The target is a bacterial protein of the DUF2190 family. Its site is a patch of strands and loops where acidic side chains lie beside small nonpolar surfaces, and the binder is an antibody Fv.

Target sequence: MKSFVQHGDTLTVVAPTAVGSGEGVLVGSIFGVAVTAAAGGANVPIKTTGVFNLAKTGSQEWNAGDLVYWDNANKRCTTVATGNALIGVAVAPVPDGAGDTIGRVRLNGAFGFPVAA

Starting Fv: VH: DVQLQESGPSLVKPSQTLSLTCSVTGDSITDGKWSWIRKFPGNRLEYMGYVQDPINIFYNPSLKSRISITRDTSKNQYYLDLNSVTTEDTATYYCANFQKSYWGQGTLVTVSA VL: DIVLTQSPATLSVTPGNSVSLSCRASQSISNFLHWYQQKSHESPRLLIKFANKLESGIPSRFSGSGSGTDFTLSINSVETEDFGMYFCQQRYTILKTFGGGTKLEIK

Folding the sequences together gives this model.
Amino acid sequence: MKSFVQHGDTLTVVAPTAVGSGEGVLVGSIFGVAVTAAAGGANVPIKTTGVFNLAKTGSQEWNAGDLVYWDNANKRCTTVATGNALIGVAVAPVPDGAGDTIGRVRLNGAFGFPVAA
Amino acid sequence: DVQLQESGPSLVKPSQTLSLTCSVTGDSITDGKWSWIRKFPGNRLEYMGYVQDPINIFYNPSLKSRISITRDTSKNQYYLDLNSVTTEDTATYYCANFQKSYWGQGTLVTVSA
Amino acid sequence: DIVLTQSPATLSVTPGNSVSLSCRASQSISNFLHWYQQKSHESPRLLIKFANKLESGIPSRFSGSGSGTDFTLSINSVETEDFGMYFCQQRYTILKTFGGGTKLEIK
Repeated sequence: MKSFVQHGDTLTVVAPTAVGSGEGVLVGSIFGVAVTAAAGGANVPIKTTGVFNLAKTGSQEWNAGDLVYWDNANKRCTTVATGNALIGVAVAPVPDGAGDTIGRVRLNGAFGFPVAA
Repeated sequence: DVQLQESGPSLVKPSQTLSLTCSVTGDSITDGKWSWIRKFPGNRLEYMGYVQDPINIFYNPSLKSRISITRDTSKNQYYLDLNSVTTEDTATYYCANFQKSYWGQGTLVTVSA
Repeated sequence: DIVLTQSPATLSVTPGNSVSLSCRASQSISNFLHWYQQKSHESPRLLIKFANKLESGIPSRFSGSGSGTDFTLSINSVETEDFGMYFCQQRYTILKTFGGGTKLEIK
């Protein structure tokens, strides 16, 4: 097929700030999980599909099936939509403790959809 | 202080649509999961479903062909529509947000001819 | 569906005595089990979240224990205002379910 370039499950983007391996990266509406660490301004491969353990805001209960948004200011997932970008769904529940700061997210595989403030 | 208040008809005829409104004051419905629960005579509680902003909706499979849960963020309200009701749908209906520990006071809806 | 089985269905107790209420899940729900009290003509009131965490404003005579499939609500030295219905709820799955309730009544 003449228009095919590559599978879209891994993309290379310019890191907007320094990122660690396994951390979320949002560039415009593109969201993915960094495969490697990268300095700000450097190229970084990101996974746009799959299930990942990602940083989440504490003191926030998740249920399986909850919509998950990326809080780019704090570099973590949240179930709060306003001002954040929709990136996927929770695949496992998480309690509401302050130390419950990791959540398991299946990425939507399309894009981070911004939600107006 | 957050309040959830159910409103709607207290009497509905069989085969009609039961329509309820949950009015939320003191917090915004644009975030979170906003649920409907009903309590039958005999104290059995049933989870009916939720709406979460803007496209995530869940319905109890036992109700899926009859239930609709929607919201209007400009009015800060969310809604329950239950189609084709029978006398077995007589219950006290509650709106709730479990994660925030909000519950409405409940409204009794009787389905009878 | 996760079925929550509460026992006993009715528990008669003299004020000042202690009681335990049981909730058994049909499969493991980890610690995603919550306890509610509901008095006549009132909405449910959350007592215990995540099996054993006391909700703010709830008297310390209430406590919860268990994980997996077997859970217990304990009331130490029952007071007259404690009589009413008690429900367990699981939020482990997307389809939330409730137990059938235990009625706590004066002996």

Binder residues carry a VH or VL prefix, all others belong to the target, and numbering runs sequentially along each chain. At the start, basic binder side chains pair with the target's E61, D66 and D96, aromatic rings cover P93 to P95, and hydrogen bonds converge on N63. The structures and the direction of every binding change are computed, with no measurement to confirm them. Each mutant is built on the best design so far, the reference, and compared with it.

What happens with VH Y50H, VH N56V and VL H34F? In CDR-H2, VH N56 hydrogen-bonds to the G65 backbone and rests on L67, while VH Y50 grazes G65. VL H34 skims E61. Predicted binding is essentially unchanged, so the reference stays. The valine keeps the L67 contact without the hydrogen bond, suggesting that bond is dispensable, and neither new ring makes much contact.

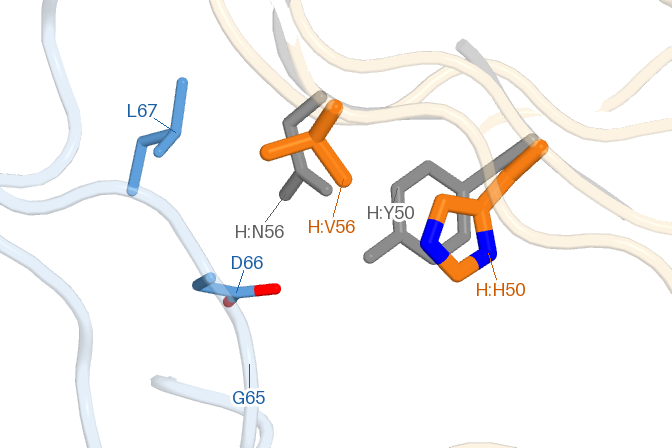
VH N56V and VH Y50H near G65, D66 and L67, with old side chains gray, new ones orange and target residues blue. Each close-up shows one of several predicted models, with close polar atoms joined by dashes; some don't hold up in repeat predictions, and the text doesn't count them.

How do VH K33N and VL R91K fare? VH K33 in CDR-H1 forms a salt bridge with D66, VL R91 in CDR-L3 forms one with E61, and both hydrogen-bond to N63. The prediction is a draw, and the swaps are not kept. The lysine still pairs with E61 and the asparagine hydrogen-bonds to D66. Keeping a partner for each acid may be enough, even though their N63 bonds and those from VH D31 to A81 and T82 disappear.

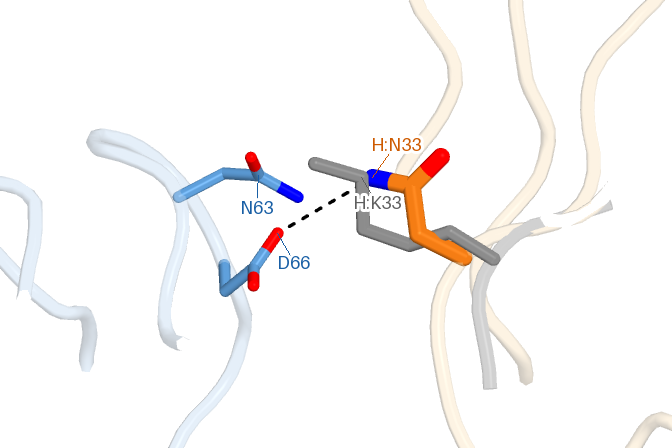
VH K33N beside the target's N63 and D66.

What about VH N56Y with VL F50R? VH N56 meets G65 and L67, and the ring of VL F50 in CDR-L2 lies against E61, P95 and D96. The result is a large predicted loss. This mutant cannot be placed reliably on the target, so its contacts are unknown. Despite the nearby acids, arginine may be a poor substitute for a flat nonpolar ring, though the bulky tyrosine could also be responsible.

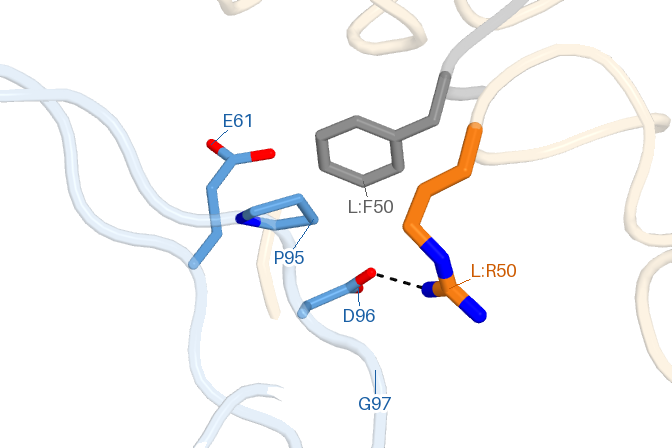
VL F50R with the target's E61, P95 and D96.

What comes of VH T30W, VH I55F and VL I94V? All sit at the rim, where VH T30 brushes A81 and T82, VH I55 brushes L67 and L86, and VL I94 just reaches A64. Together they are predicted to destabilize the complex. The binding geometry becomes uncertain, and one possibility is that the rim lacks room for the larger aromatics.

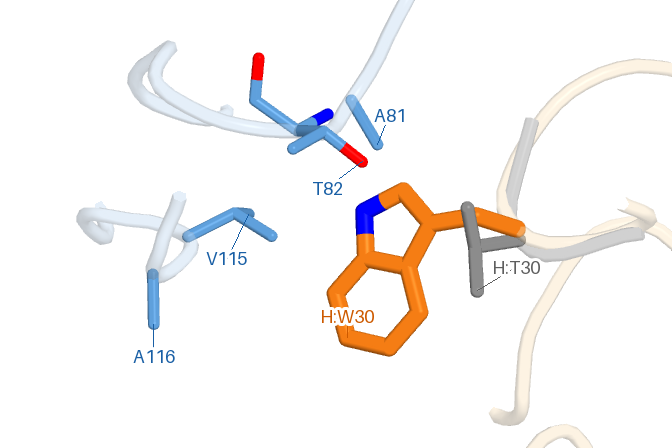
VH T30W laid onto the reference's pose, near the target's A81, T82, V115 and A116.

How does the complex respond to VH Q52K and VL F32R? VH Q52 touches L67 and hydrogen-bonds to its backbone, while VL F32 in CDR-L1 covers P93, V94 and P95. Predicted binding falls sharply, and no dependable arrangement emerges. Proline and valine side chains offer nothing to a positive charge, which makes the arginine a plausible cause, although this mutant cannot separate the swaps.

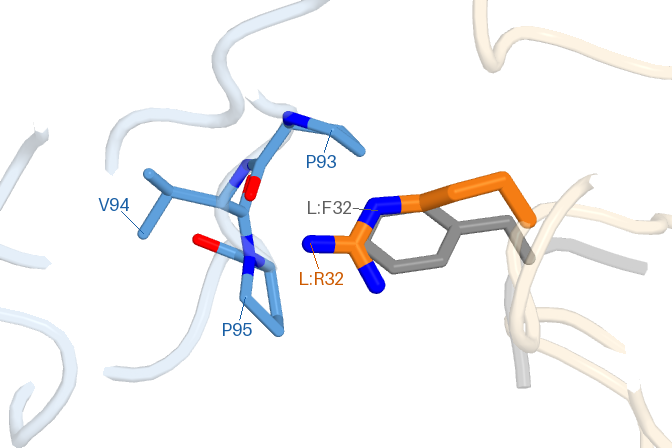
VL F32R beside the target's P93, V94 and P95.

Where do VH T30D and VL F50P lead? The threonine lies at the edge of A81 and T82, and the phenylalanine rests on E61, P95 and D96. They lead to a predicted loss. There is no trustworthy structure to inspect, but proline would remove the broad aromatic face and might also bend CDR-L2.

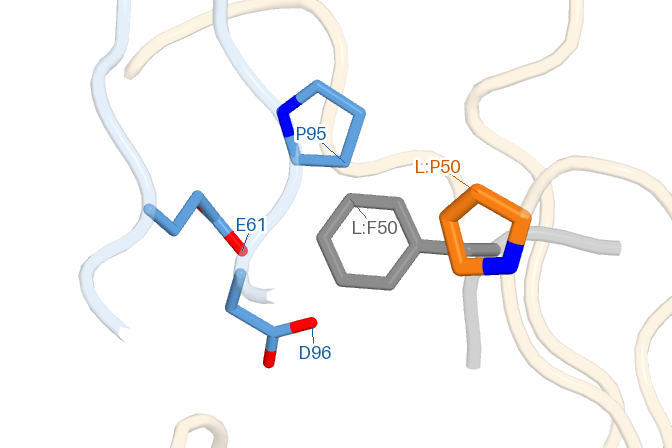
VL F50P near the target's E61, P95 and D96.

What if VH D31M, VH K33I and VH D53M replace charges with nonpolar side chains? VH D31 touches V80 and hydrogen-bonds to A81 and T82, VH K33 engages N63 and D66, and VH D53 grazes L67 and Y69. The swaps are predicted to destabilize the complex greatly. The new contacts are unresolved. Unlike the earlier asparagine, isoleucine cannot hydrogen-bond to D66, so a stranded carboxylate may be part of the cost.

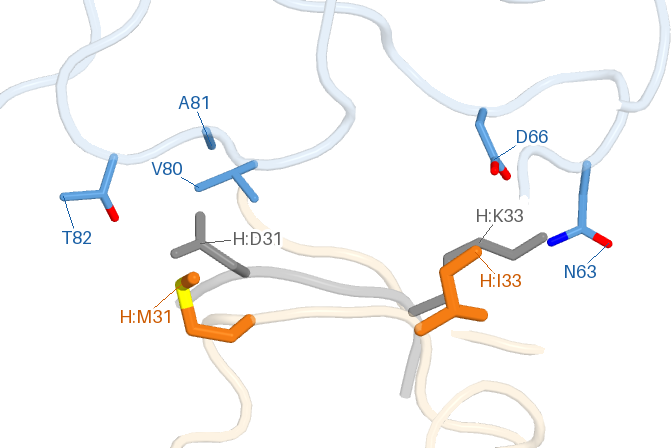
VH D31M and VH K33I with the target's N63, D66 and V80 to T82.

What do the neighboring CDR-L3 swaps VL R91Q and VL Y92I do? The arginine pairs with E61 and bonds through its backbone to N63, and the tyrosine leans on P93. A large predicted loss follows, with no settled placement of the Fv. Since lysine was tolerated at VL 91, the missing charge is a reasonable suspect, as is the missing ring next door.

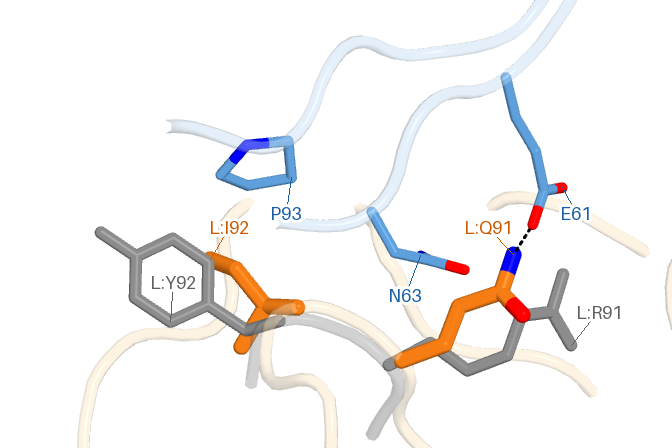
VL R91Q and VL Y92I near the target's E61, N63 and P93.

And VL F32Y with VL R91D? These add a hydroxyl to the ring covering P93 to P95 and reverse the charge facing E61. The mutant is predicted to be far less stable as a complex. Its orientation is unclear, but an aspartate would be expected to repel E61. The tyrosine cannot be judged separately.

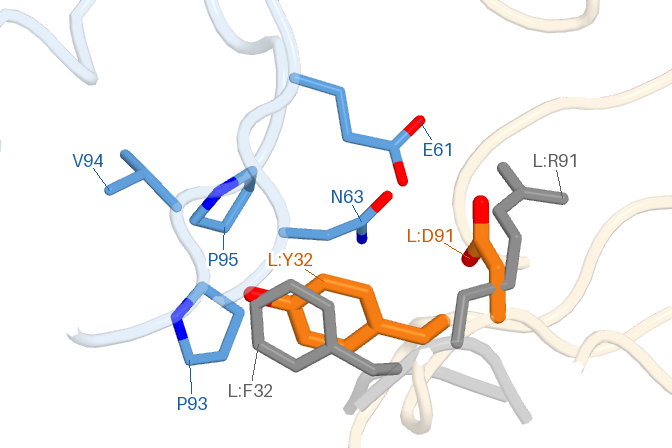
VL F32Y and VL R91D with the target's E61, N63 and P93 to P95.

What follows from VL S30D, VL T93I and VL K96Y? The serine and threonine have no lasting contact with the target, and VL K96 in CDR-L3 only brushes N63. This is a predicted gain, and the mutant becomes the reference. The tyrosine lies against N63 and hydrogen-bonds to it, while the other new side chains remain unengaged. Elsewhere, VH I55 settles on L67 and VH Q99 bonds to E61. A ring offering both surface and a polar tip is the likeliest explanation, though the swaps share the result.

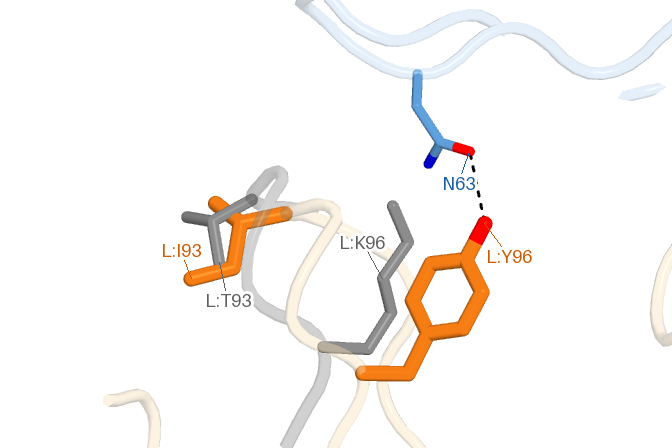
VL K96Y and VL T93I with the target's N63.

How does this reference take VL Y92G and VL Y96R? The former tyrosine covers P93, and the latter holds N63. Replacing them brings a large predicted loss and leaves the docking uncertain. Both aromatic surfaces are gone, and glycine may additionally loosen CDR-L3.

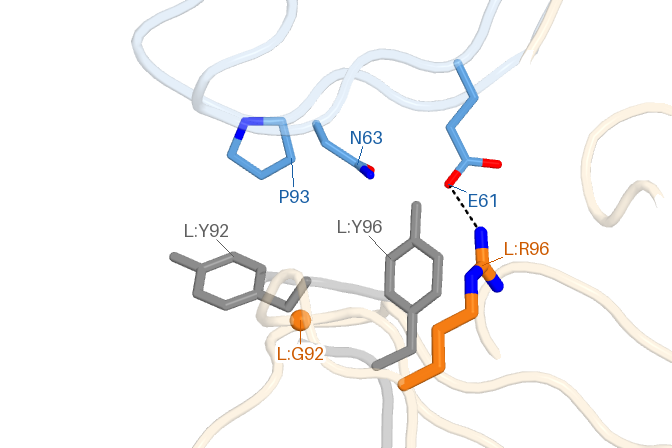
VL Y96R and VL Y92G near the target's E61, N63 and P93.

What is the effect of VL F32L, VL K49Q and VL F50Y? VL F32 spans P93 to P95, VL F50 meets E61, P95 and D96, and the framework residue VL K49 forms a salt bridge with D96. The combination is predicted to destabilize the complex severely. No contacts can be assigned with confidence. A smaller nonpolar surface, a lost charge and an added hydroxyl may add up when they all face the same target loop.

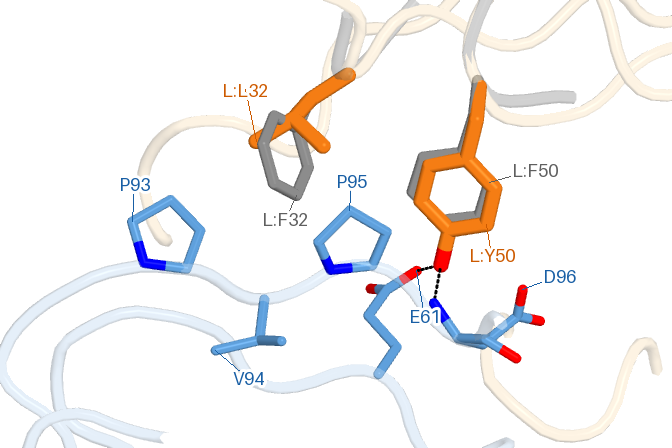
VL F50Y and VL F32L with the target's E61 and P93 to D96.

What do VH F58G and VL E55L change? They sit in CDR-H2 and CDR-L2, and neither original residue consistently touches the target. The pair is predicted to stabilize the complex, and both swaps join the reference. The new residues make no steady contact either, but CDR-L3 engages further: VL Y92 and VL I94 form backbone-to-backbone hydrogen bonds with A64, and VL I93 rests against it. The effect seems indirect, perhaps a shift in how the loops sit, and the contacts do not reveal which swap causes it.

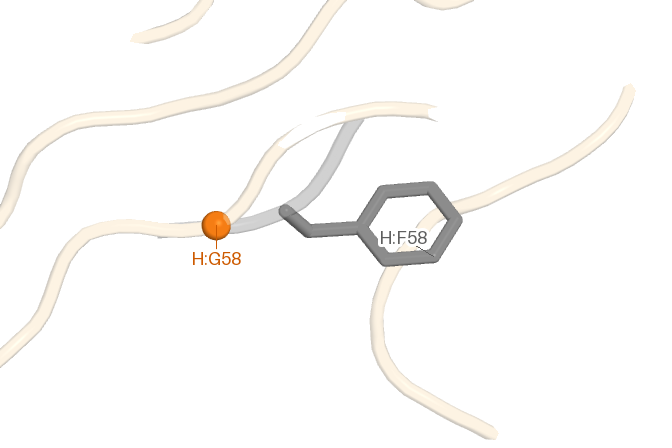
VH F58G, with no target residue close enough to be drawn.

How do VH N56T and VL Y96N compare? In the current reference, VH N56 lies on L67, and VL Y96 both touches and hydrogen-bonds to N63. The answer is a predicted loss. Threonine preserves the L67 contact, whereas the new asparagine keeps a bond to N63 but loses the close fit. That suggests the tyrosine's ring contributes something beyond its hydrogen bond.

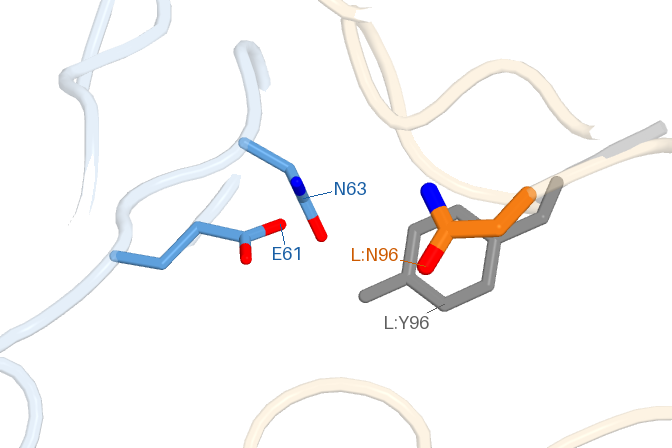
VL Y96N beside the target's E61 and N63.

What about combining VH D31H, VH N56F and VL R91N? VH D31 now only skims V80 to T82, VH N56 contacts L67, and VL R91 still engages E61 and N63. The predicted loss is large, and the Fv has no well-defined position. This fits the other mutants that remove the positive charge facing E61, although an aromatic at VH 56 has also appeared in a large predicted loss before.

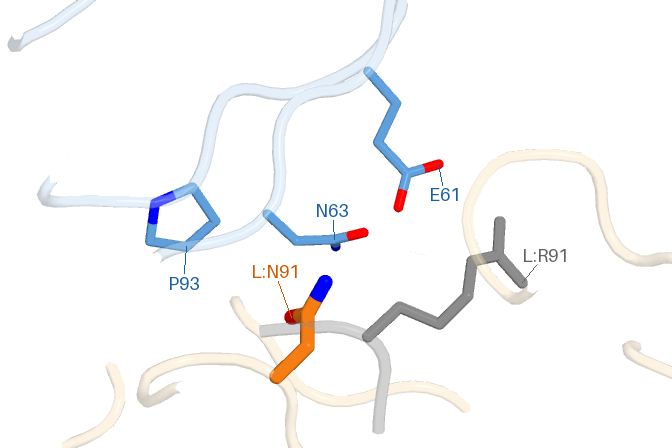
VL R91N with the target's E61, N63 and P93.

Where do VH Q52K, VL N31T and VL I94T leave things? VH Q52 now bonds to the T79 backbone, VL N31 has no regular partner, and VL I94 bonds to A64 and touches G65. Predicted binding holds level, and the reference is retained. Lysine keeps the T79 bond, while VL T94 trades the isoleucine's contacts for a hydrogen bond to N63, apparently an even exchange. Tolerance of VH Q52K here points toward VL F32R in their earlier pairing, though the surroundings have changed.

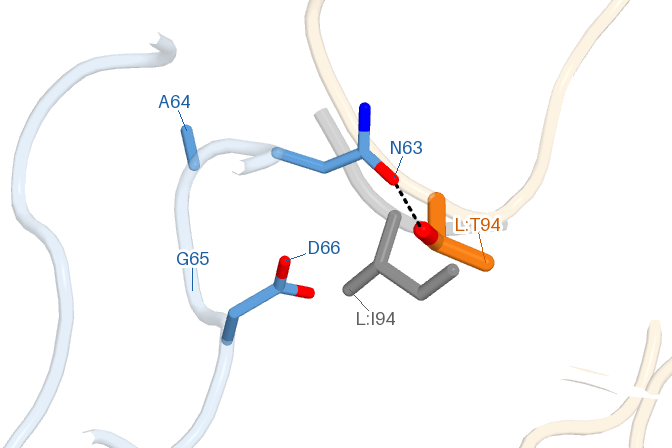
VL I94T near the target's N63, A64, G65 and D66.

What happens under VH D31L, VH K33R and VL Y92W? The aspartate grazes V80 to T82, the lysine engages N63 and D66, and the tyrosine covers P93 while its backbone bonds to A64. These swaps are predicted to destabilize the complex greatly. Yet arginine keeps the lysine's partners, leucine still brushes V80, and tryptophan stays on P93. The A64 bond from VL 92 is lost, perhaps because the larger ring shifts the loop, but the contacts hardly explain so large an effect.

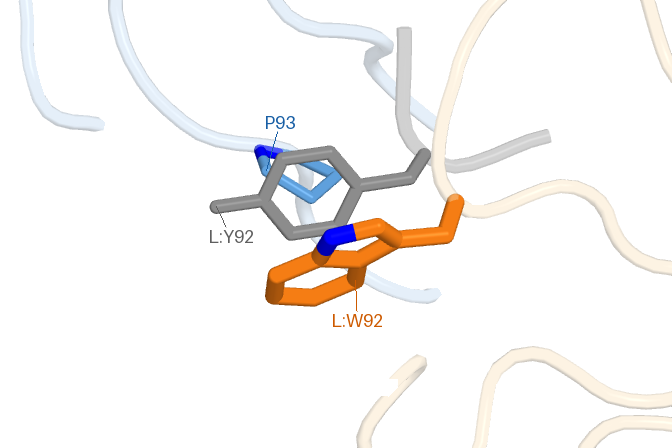
VL Y92W beside the target's P93.

How does VH D53S fare alongside VL I94T? VH D53 hydrogen-bonds to Y69 in the reference, and VL I94 meets A64 and G65. No clear change is predicted, so neither swap is carried forward. Serine lets go of Y69, threonine again finds N63, and VH D31 regains its bonds to A81 and T82. The new bonds may offset those given up.

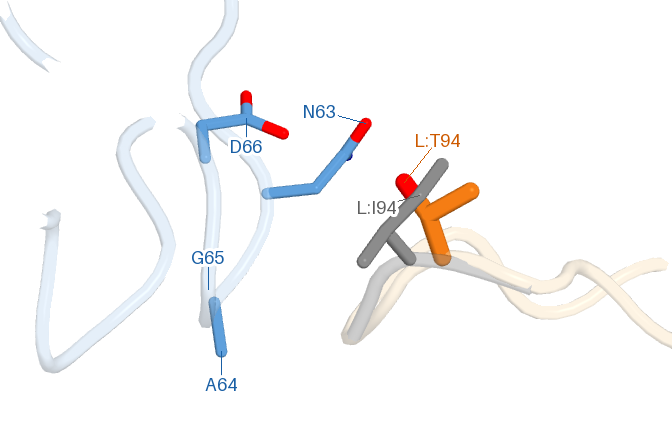
VL I94T with the target's N63 to D66.

The best design is therefore the reference carrying VH F58G together with VL S30D, VL E55L, VL T93I and VL K96Y. It shows a large predicted gain over the start, and its interface is modelled with confidence.

Final Fv: VH: DVQLQESGPSLVKPSQTLSLTCSVTGDSITDGKWSWIRKFPGNRLEYMGYVQDPINIGYNPSLKSRISITRDTSKNQYYLDLNSVTTEDTATYYCANFQKSYWGQGTLVTVSA VL: DIVLTQSPATLSVTPGNSVSLSCRASQSIDNFLHWYQQKSHESPRLLIKFANKLLSGIPSRFSGSGSGTDFTLSINSVETEDFGMYFCQQRYIILYTFGGGTKLEIK

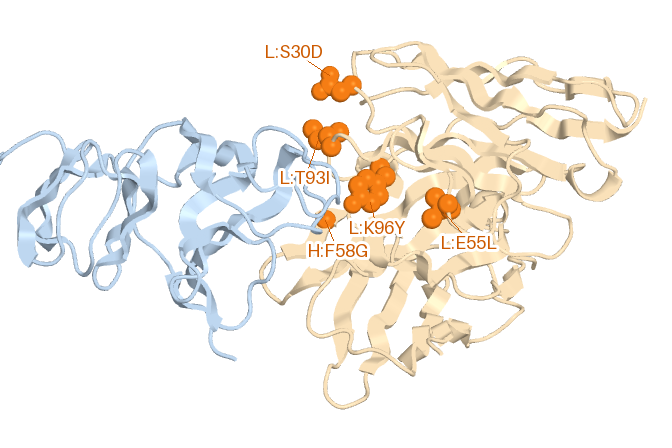
The whole final complex, with the target pale blue, the binder pale orange and side chains that differ from the start as orange spheres.

The predictions favor a binder that gives each of the site's acids a partner. E61 is best met by arginine or lysine at VL 91, and D96 pairs with VL K49. D66 accepts lysine or asparagine at VH 33, while arginine there appears only in a mutant with a large predicted loss. The stretch from P93 to P95 favors the existing rings of VL F32, VL F50 and VL Y92, and N63 suits a tyrosine at VL 96 that supplies both surface and a hydrogen bond.

They also favor a CDR-L3 backbone seated against A64, an arrangement that appears with glycine at VH 58 and leucine at VL 55, both outside the contact surface. VH 52, VH 53 and VL 94 allow some variation, and VH 56 accepts valine against L67. Because the swaps always come in groups, each single-position preference is an inference. On that evidence, the things to avoid are removing the positive charge opposite E61, leaving D66 without a polar partner, replacing the rings over the prolines or N63, and crowding the VH rim with large aromatics.